Side-chain choices in a minibinder against an HNH endonuclease

The starting design is a helical minibinder of 79 residues, set against an HNH endonuclease from Eubacteriales. All structures and binding effects described here are computed predictions, not experimental observations.

Target sequence, possibly one domain of the protein: MEENKEAIREFYATCAFPKEGKKKKKKKKQNGWKGKAHRRCRYTGRTCAERHELFYGSGKHQISIDLGFQVDLCPPIHRLFHGIVGKADLEALNVPGMFPDPKKWAAKEVEELRQGCQESWEAKQTELGITPEEARARWIELIGRSYL

Starting binder sequence: QYAKFESAESAKESYRFYRKEGAAPVYLLLSMEAKRKGIDIKDYMLSWLETLKQAGVIDEEDAKNILFKLMLAYNEYNQ

Structure prediction before any mutation:
Amino acid sequence: MEENKEAIREFYATCAFPKEGKKKKKKKKQNGWKGKAHRRCRYTGRTCAERHELFYGSGKHQISIDLGFQVDLCPPIHRLFHGIVGKADLEALNVPGMFPDPKKWAAKEVEELRQGCQESWEAKQTELGITPEEARARWIELIGRSYL
Amino acid sequence: QYAKFESAESAKESYRFYRKEGAAPVYLLLSMEAKRKGIDIKDYMLSWLETLKQAGVIDEEDAKNILFKLMLAYNEYNQ
């Protein structure tokens, strides 16, 4: 859809360059958790979003990096995804009184994002001729459980 | 009267975009469409969600959750 392509282009077109400073070498194959000017928060559209891996523990963090199971989040949302609820963070999101249970909301969002990763990955497997049942089994072997 | 989507299929296309890209990009998509049609963006977002509910794509709880996320983006872009 050309309107979708325009929205995507406009969404990403206004990113600023990262703040200049002395660079420290990031660990190779680690996420870009430090905010980058052209990354925008999935929820707020704020620039300099931090990249969050959706699966971690027992080697899953590297799998998330390698396969792109990642989401870009502004710092208030990123802290919330880590279970950190701050009053200043909620105020910075400009929705005071509309945020009924931030921890529960974040947990539901993480679950939905994980489901989307599985759906997309399994769909790619079936495009390669793998049965849905085998794609599901391979996902469980890779990640450790099904989210669908 | 609520702003209308031209079809349930058009609403479903924007929903797939939302599922893939998230609330902030779909807010921009809906905002551009609403502006082009001369429709208030809040009414347009509600019409989109109502169309999706009537098509059976989302339920009421889904609609409330999606609306909350659209309002996060709305508030940021309208500060």
């Amino acid at each position: 859809m050309e309107e979708n392509k325009e929205a995507i282009r406009e969404f990403y077109a206004t990113c600023a360059f990262p703040k200049e400073g002395k660079k420290k070498k990031k660990k190779k194959k680690q996420n870009g958790w430090k905010g980058k000017a052209h990354r925008r928060c999935r929820y707020t559209g704020r620039t300099c979003a931090e990249r969050h891996e959706l699966f971690y523990g027992s080697g899953k963090h590297q799998i998330s990096i390698d396969l792109g199971f990642q989401v870009d989040l502004c710092p208030p949302i990123h802290r919330l995804f880590h279970g950190i609820v701050g009053k200043a963070d909620l105020e910075a999101l400009n929705v005071p009184g509309m945020f009924p249970d931030p921890k529960k909301w974040a947990a539901k969002e993480v679950e939905e994002l994980r489901q989307g990763c599985q759906e997309s990955w399994e769909a790619k497997q079936t495009e390669l001729g793998i049965t849905p049942e085998e794609a599901r089994a391979r996902w469980i072997e890779l990640i450790g459980r099904s989210y669908l | 009267q609520y702003a209308k989507f031209e079809s349930a299929e058009s609403a479903k296309e924007s929903y797939r975009f939302y599922r893939k890209e998230g609330a902030a990009p779909v807010y921009l998509l809906l905002s551009m469409e609403a502006k082009r049609k001369g429709i208030d963006i809040k009414d347009y977002m509600l019409s989109w969600l109502e169309t999706l509910k009537q098509a059976g794509v989302i339920d009421e709880e889904d609609a409330k959750n999606i609306l909350f996320k659209l309002m996060l983006a709305y508030n940021e872009y309208n500060q």

The binder's first two helices lie against the target's N-terminal helix, around Ile8 and Phe11, and their junction makes backbone hydrogen bonds to target Arg42. On the fourth helix, binder Phe68 meets target Val95, Met98, Phe99 and Trp105, while binder Lys69 pairs with target Glu109 and Glu112. Each variant carries replacements in the binder and is compared with the parent sequence, the best design up to that point.

The variant Y18N/E76M is predicted to impair binding. Binder residue 18 only grazes target Arg42 in either form. On the fourth helix, Met76 reaches target Thr44, Arg46 and Leu93, but gives up the salt bridge that Glu76 makes with Arg46. The added nonpolar contact may be poor compensation for the lost charge pair. The parent sequence stays.

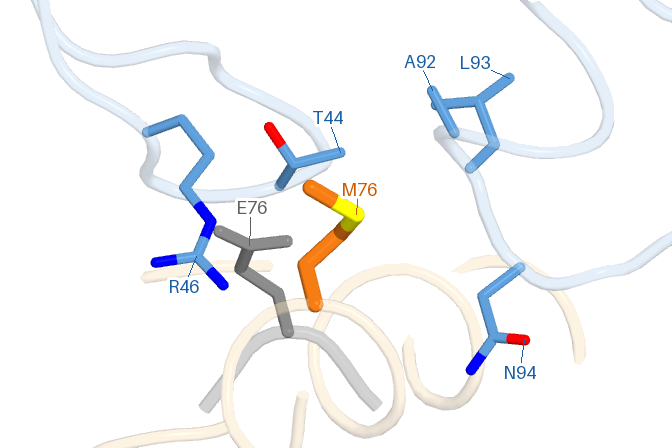
E76M near target Thr44, Arg46 and Leu93, with the old side chain gray, the new one orange and target residues blue. In every panel, a dashed line is a polar contact in that particular model; the text follows the consensus of the predictions, so the two can differ.

With E21K/F68M, predicted affinity falls. Lys21, on the first helix, gains contact with target Tyr12. Met68 still touches target Met98 and Trp105 but loses Val95 and Phe99, and the binder shifts. A flexible chain probably covers this hydrophobic patch less well than an aromatic ring, although either replacement could contribute.

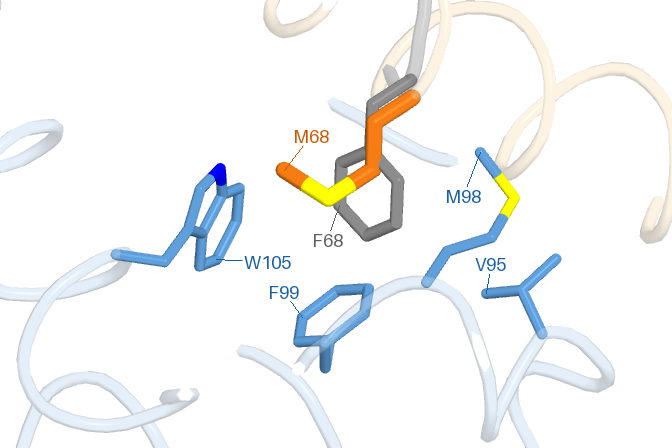
F68M with target Val95, Met98, Phe99 and Trp105.

A23P/P25A is predicted to improve binding. The pair moves a proline toward the start of the second helix. Pro23 rests against target Arg42 and Tyr43, in place of the backbone hydrogen bond between Ala23 and Arg42, and residue 25 trades target Phe11 for Tyr12. Binder Leu28 also gains target Ile8. Proline suits the start of a helix and may stiffen this junction in a useful shape. Both replacements enter the parent sequence.

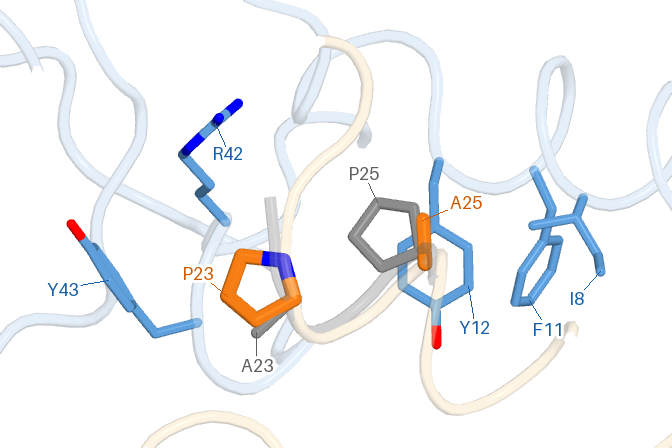
A23P and P25A beside target Phe11, Tyr12, Arg42 and Tyr43.

For E33L/E76D, predicted affinity rises. Glu33, on the second helix, hardly reaches the target, whereas Leu33 lies against target Glu3 and Ala7, putting a nonpolar group beside an acidic region. Asp76 keeps the salt bridge to target Arg46, touches Thr44 and adds a hydrogen bond to Asn94. The binder shifts, and its Glu6 and Ser10 form hydrogen bonds with target Asn4. The gain cannot be assigned to either replacement alone, and both are carried forward.

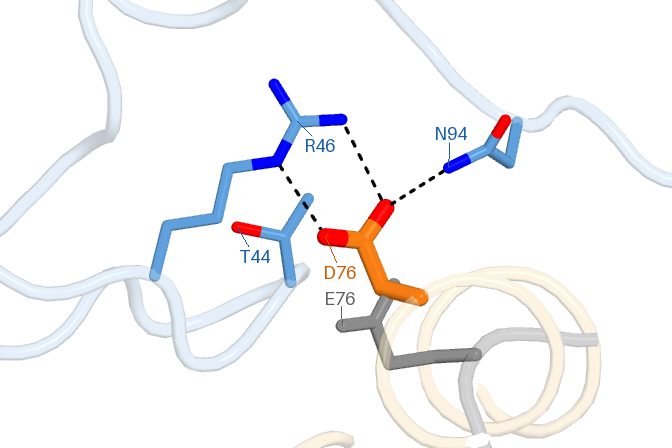
E76D among target Thr44, Arg46 and Asn94.

R19L/R36H is predicted to be deleterious. At the end of the first helix, Leu19 preserves the backbone hydrogen bond to target Arg42 but cannot replace the salt bridge from Arg19 to target Glu119. On the second helix, Arg36 pairs with target Glu10, while the shorter, mostly uncharged His36 finds no lasting partner. Losing these charge pairs is a plausible cause, and the parent sequence is retained.

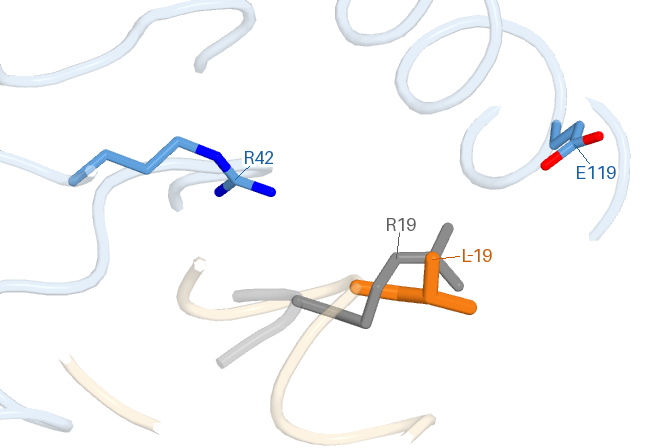
R19L with target Arg42 and Glu119.

Y18F/F68P lowers predicted affinity. Binder residue 18 remains at the margin of the interface. In the parent sequence, Phe68 contacts target Val95, Pro96, Phe99 and Trp105, whereas Pro68 reaches only Met98. Proline offers much less surface and, lacking a backbone NH, tends to distort the middle of a helix, so it is the likelier culprit.

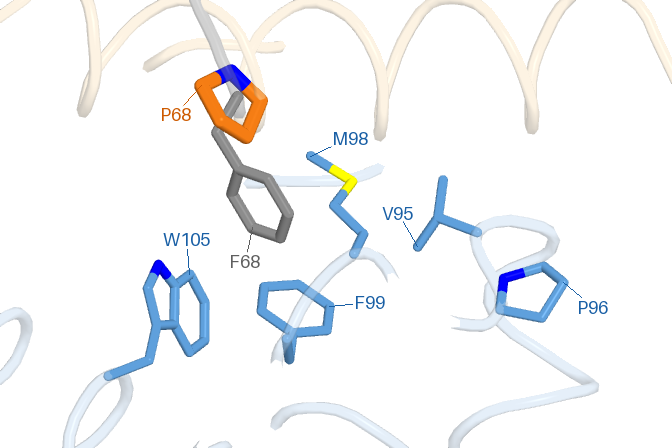
F68P with target Val95, Pro96, Met98, Phe99 and Trp105.

E21R/L72N is predicted to impair binding severely. The variant has no reliable placement on the target, so only the old contacts can guide us. Binder Glu21 lies against target Tyr12 and hydrogen-bonds to it, and Leu72, on the fourth helix, covers target Val95 and Pro96. Arginine would bring positive charge near target Arg42, and asparagine would put a polar amide on a nonpolar surface. Either could be costly.

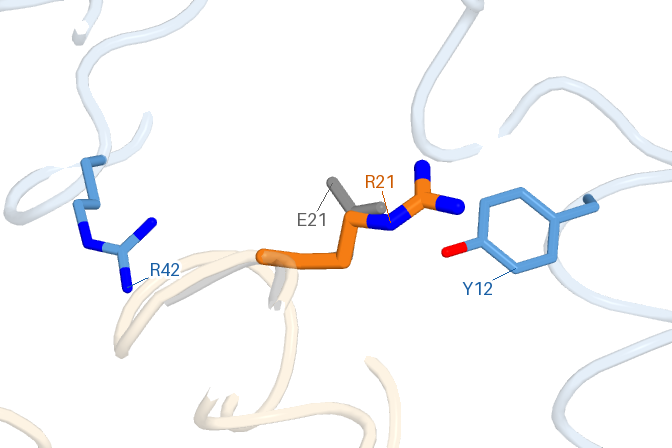
E21R laid onto the parent's pose, near target Tyr12 and Arg42.

Predicted affinity drops with E21A/L29N. Ala21 cannot make the hydrogen bond to target Tyr12 and only brushes Phe11 and Arg42. On the second helix, Leu29 sits against target Ala7 and Ile8, but Asn29 holds no stable contact, and the binder moves. Both replacements appear to loosen its hold on the target's N-terminal helix.

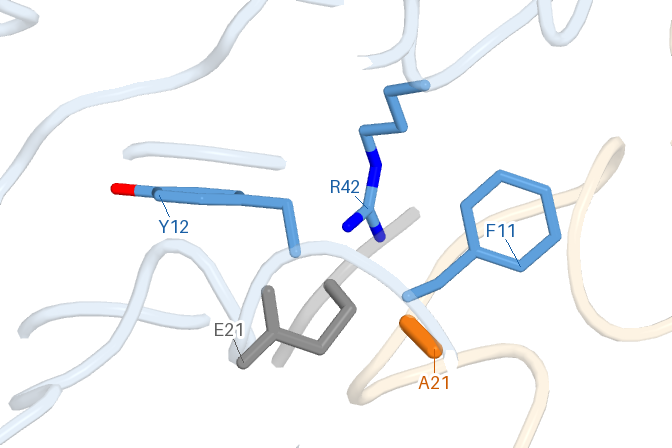
E21A near target Phe11, Tyr12 and Arg42.

The variant F17L/L28R is also predicted to be deleterious. On the binder's first helix, Leu17 keeps target Phe11 and Tyr12 but loses Ile8. On the second, Arg28 keeps target Phe11, loses target Phe17 and comes close to target Arg40. A positive charge on an aromatic surface, next to another positive charge, seems a poor match.

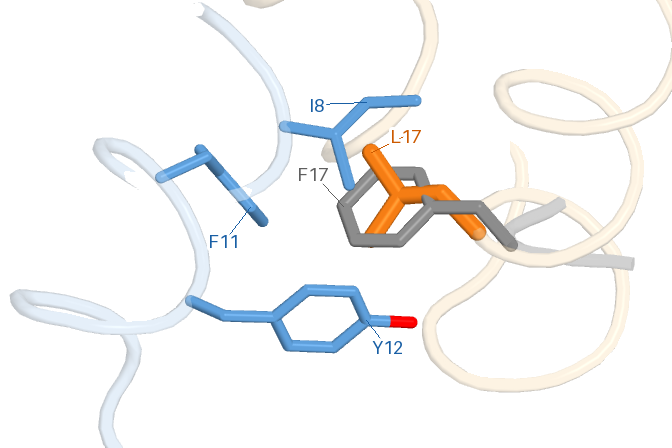
F17L with target Ile8, Phe11 and Tyr12.

F17L/K37I is predicted to be neutral. Here Leu17 has no persistent target contact, and Ile37, on the second helix, gives up the salt bridge from Lys37 to target Glu3. The contacts do not explain why these losses cost so little. Since F17L is tolerated here, suspicion in the previous variant falls more on L28R. The parent sequence is unchanged.

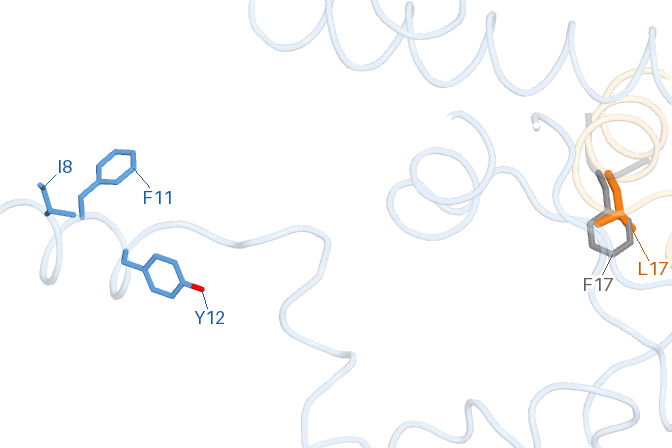
F17L beside target Ile8, Phe11 and Tyr12.

With S10T/A24E, predicted affinity falls. Thr10, on the first helix, still touches target Asn4 but loses the backbone hydrogen bond made by Ser10. Near the start of the second helix, Glu24 keeps its backbone bond to target Arg42, pairs with Arg40 and contacts Tyr43, Thr44 and Gly45. Binder Asp76 and Tyr77 meanwhile lose Thr44 and Gly45, respectively. The larger residue may crowd its neighbors, but the contacts give no clear explanation.

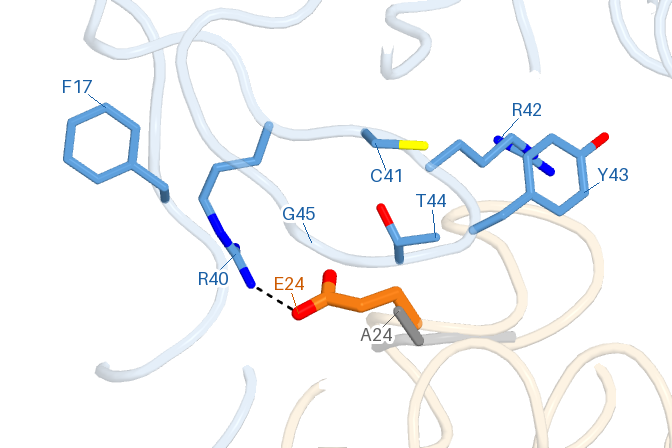
A24E against the target loop from Arg40 to Gly45.

F68D/L72N causes a large fall in predicted affinity, and no dependable binding position emerges. Binder Phe68 and Leu72, a helical turn apart, together cover the target patch around Val95 and Pro96. Burying a carboxylate and an amide there would strip them of water with little in return. Both variants containing L72N so far lose a defined pose, which suggests that this leucine matters, though it is not replaced alone.

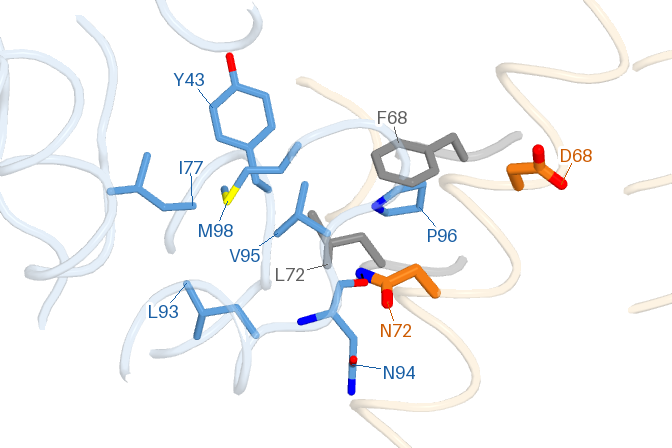
F68D and L72N near target Tyr43, Val95, Pro96 and Met98.

Y18T/L29F is predicted to impair binding greatly. Thr18 stays peripheral, while Phe29 keeps target Ala7 and Ile8 and adds Phe11. However, binder Arg19 and Lys20 lose their backbone hydrogen bonds to target Arg42. The bulky ring may push this region out of register, or threonine may destabilize the first helix. Together with L29N, this hints that position 29 needs both nonpolar character and moderate size.

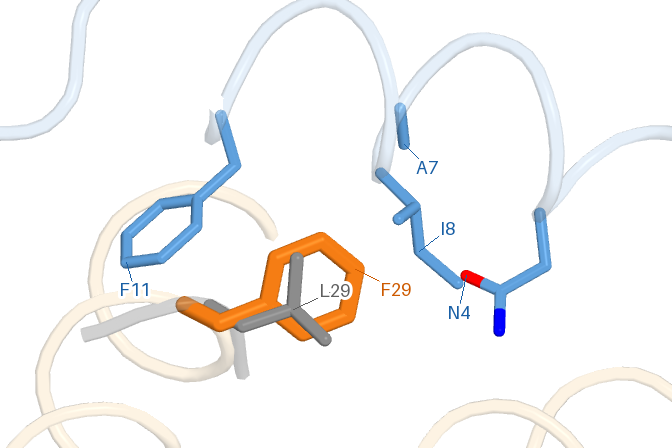
L29F with target Asn4, Ala7, Ile8 and Phe11.

E21N/D76Y is predicted to be deleterious. Asn21 keeps the hydrogen bond to target Tyr12 but loses the wider contact with it. Tyr76 lies along target Thr44, Gly45 and Arg46, without the salt bridge to Arg46 or the hydrogen bond to Asn94. As with methionine, extra bulk at position 76 seems not to substitute for an acid.

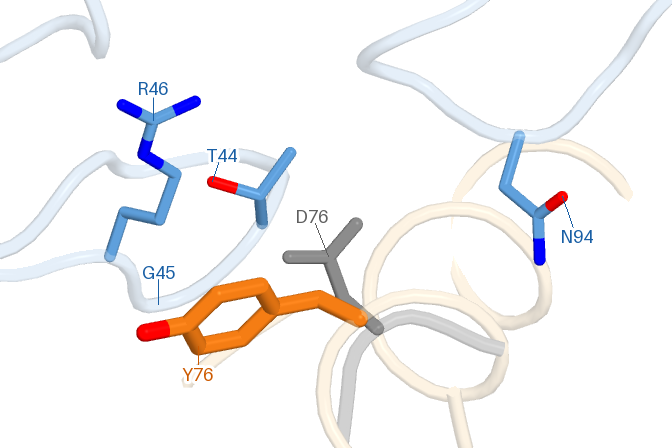
D76Y with target Thr44, Gly45, Arg46 and Asn94.

E13M/M71L leaves predicted affinity about the same. On the first helix, Glu13 touches target Lys5, and Met13 extends this to Met1, Asn4 and Ile8. On the fourth, Leu71 meets target Pro96 just as Met71 does. The broader contact brings no evident benefit, so neither replacement is kept.

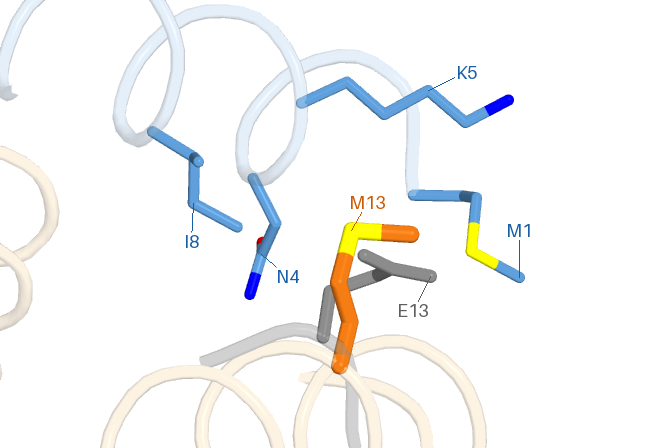
E13M with target Met1, Asn4, Lys5 and Ile8.

For R19K/G22W, predicted affinity falls sharply. Lys19 retains a positive charge but loses both the salt bridge to target Glu119 and the backbone bond to Arg42. Trp22, in the loop between the first two helices, contacts target Phe17 and Arg42, yet binder Lys20 also loses its bond to Arg42. Glycine may allow a turn that tryptophan cannot, and lysine may lack the reach of arginine.

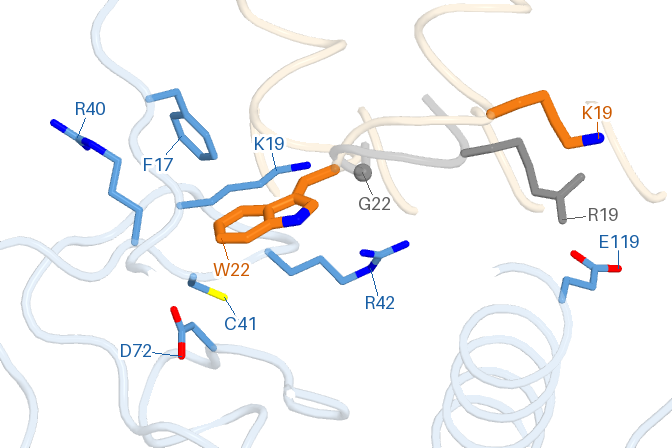
R19K and G22W near target Phe17, Arg42 and Glu119.

The best design overall carries A23P/P25A/E33L/E76D. Its predicted binding is far better than that of the starting design, and its interface is modelled with confidence.

Final binder sequence: QYAKFESAESAKESYRFYRKEGPAAVYLLLSMLAKRKGIDIKDYMLSWLETLKQAGVIDEEDAKNILFKLMLAYNDYNQ

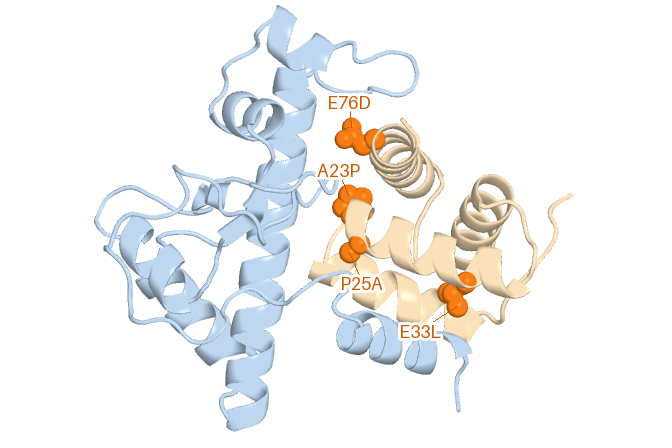
The final complex, with the target pale blue, the binder pale orange and side chains that differ from the start as orange spheres.

Because the replacements come in pairs, preferences at single positions remain inferences. The predictions favor hydrophobic cover for the target patch around Val95, Pro96, Phe99 and Trp105, supplied by binder Phe68 and Leu72. Along the target's N-terminal helix, they favor leucines at binder positions 28, 29 and 33, with Glu21 facing target Tyr12. Around target Arg42, they favor a compact junction of binder Gly22, Pro23, Ala24 and Ala25, with the nearby backbone hydrogen bonds intact.

The favored charges are an acid at binder position 76 for target Arg46, with aspartate also reaching Asn94, and arginines at binder positions 19 and 36 for target Glu119 and Glu10. Binder positions 13, 17, 37 and 71 appear more tolerant. The predictions argue against polar groups or a mid-helix proline at the hydrophobic patch, positive charge near target Arg40 and Arg42, and bulky side chains that add contact at the expense of existing hydrogen bonds and salt bridges.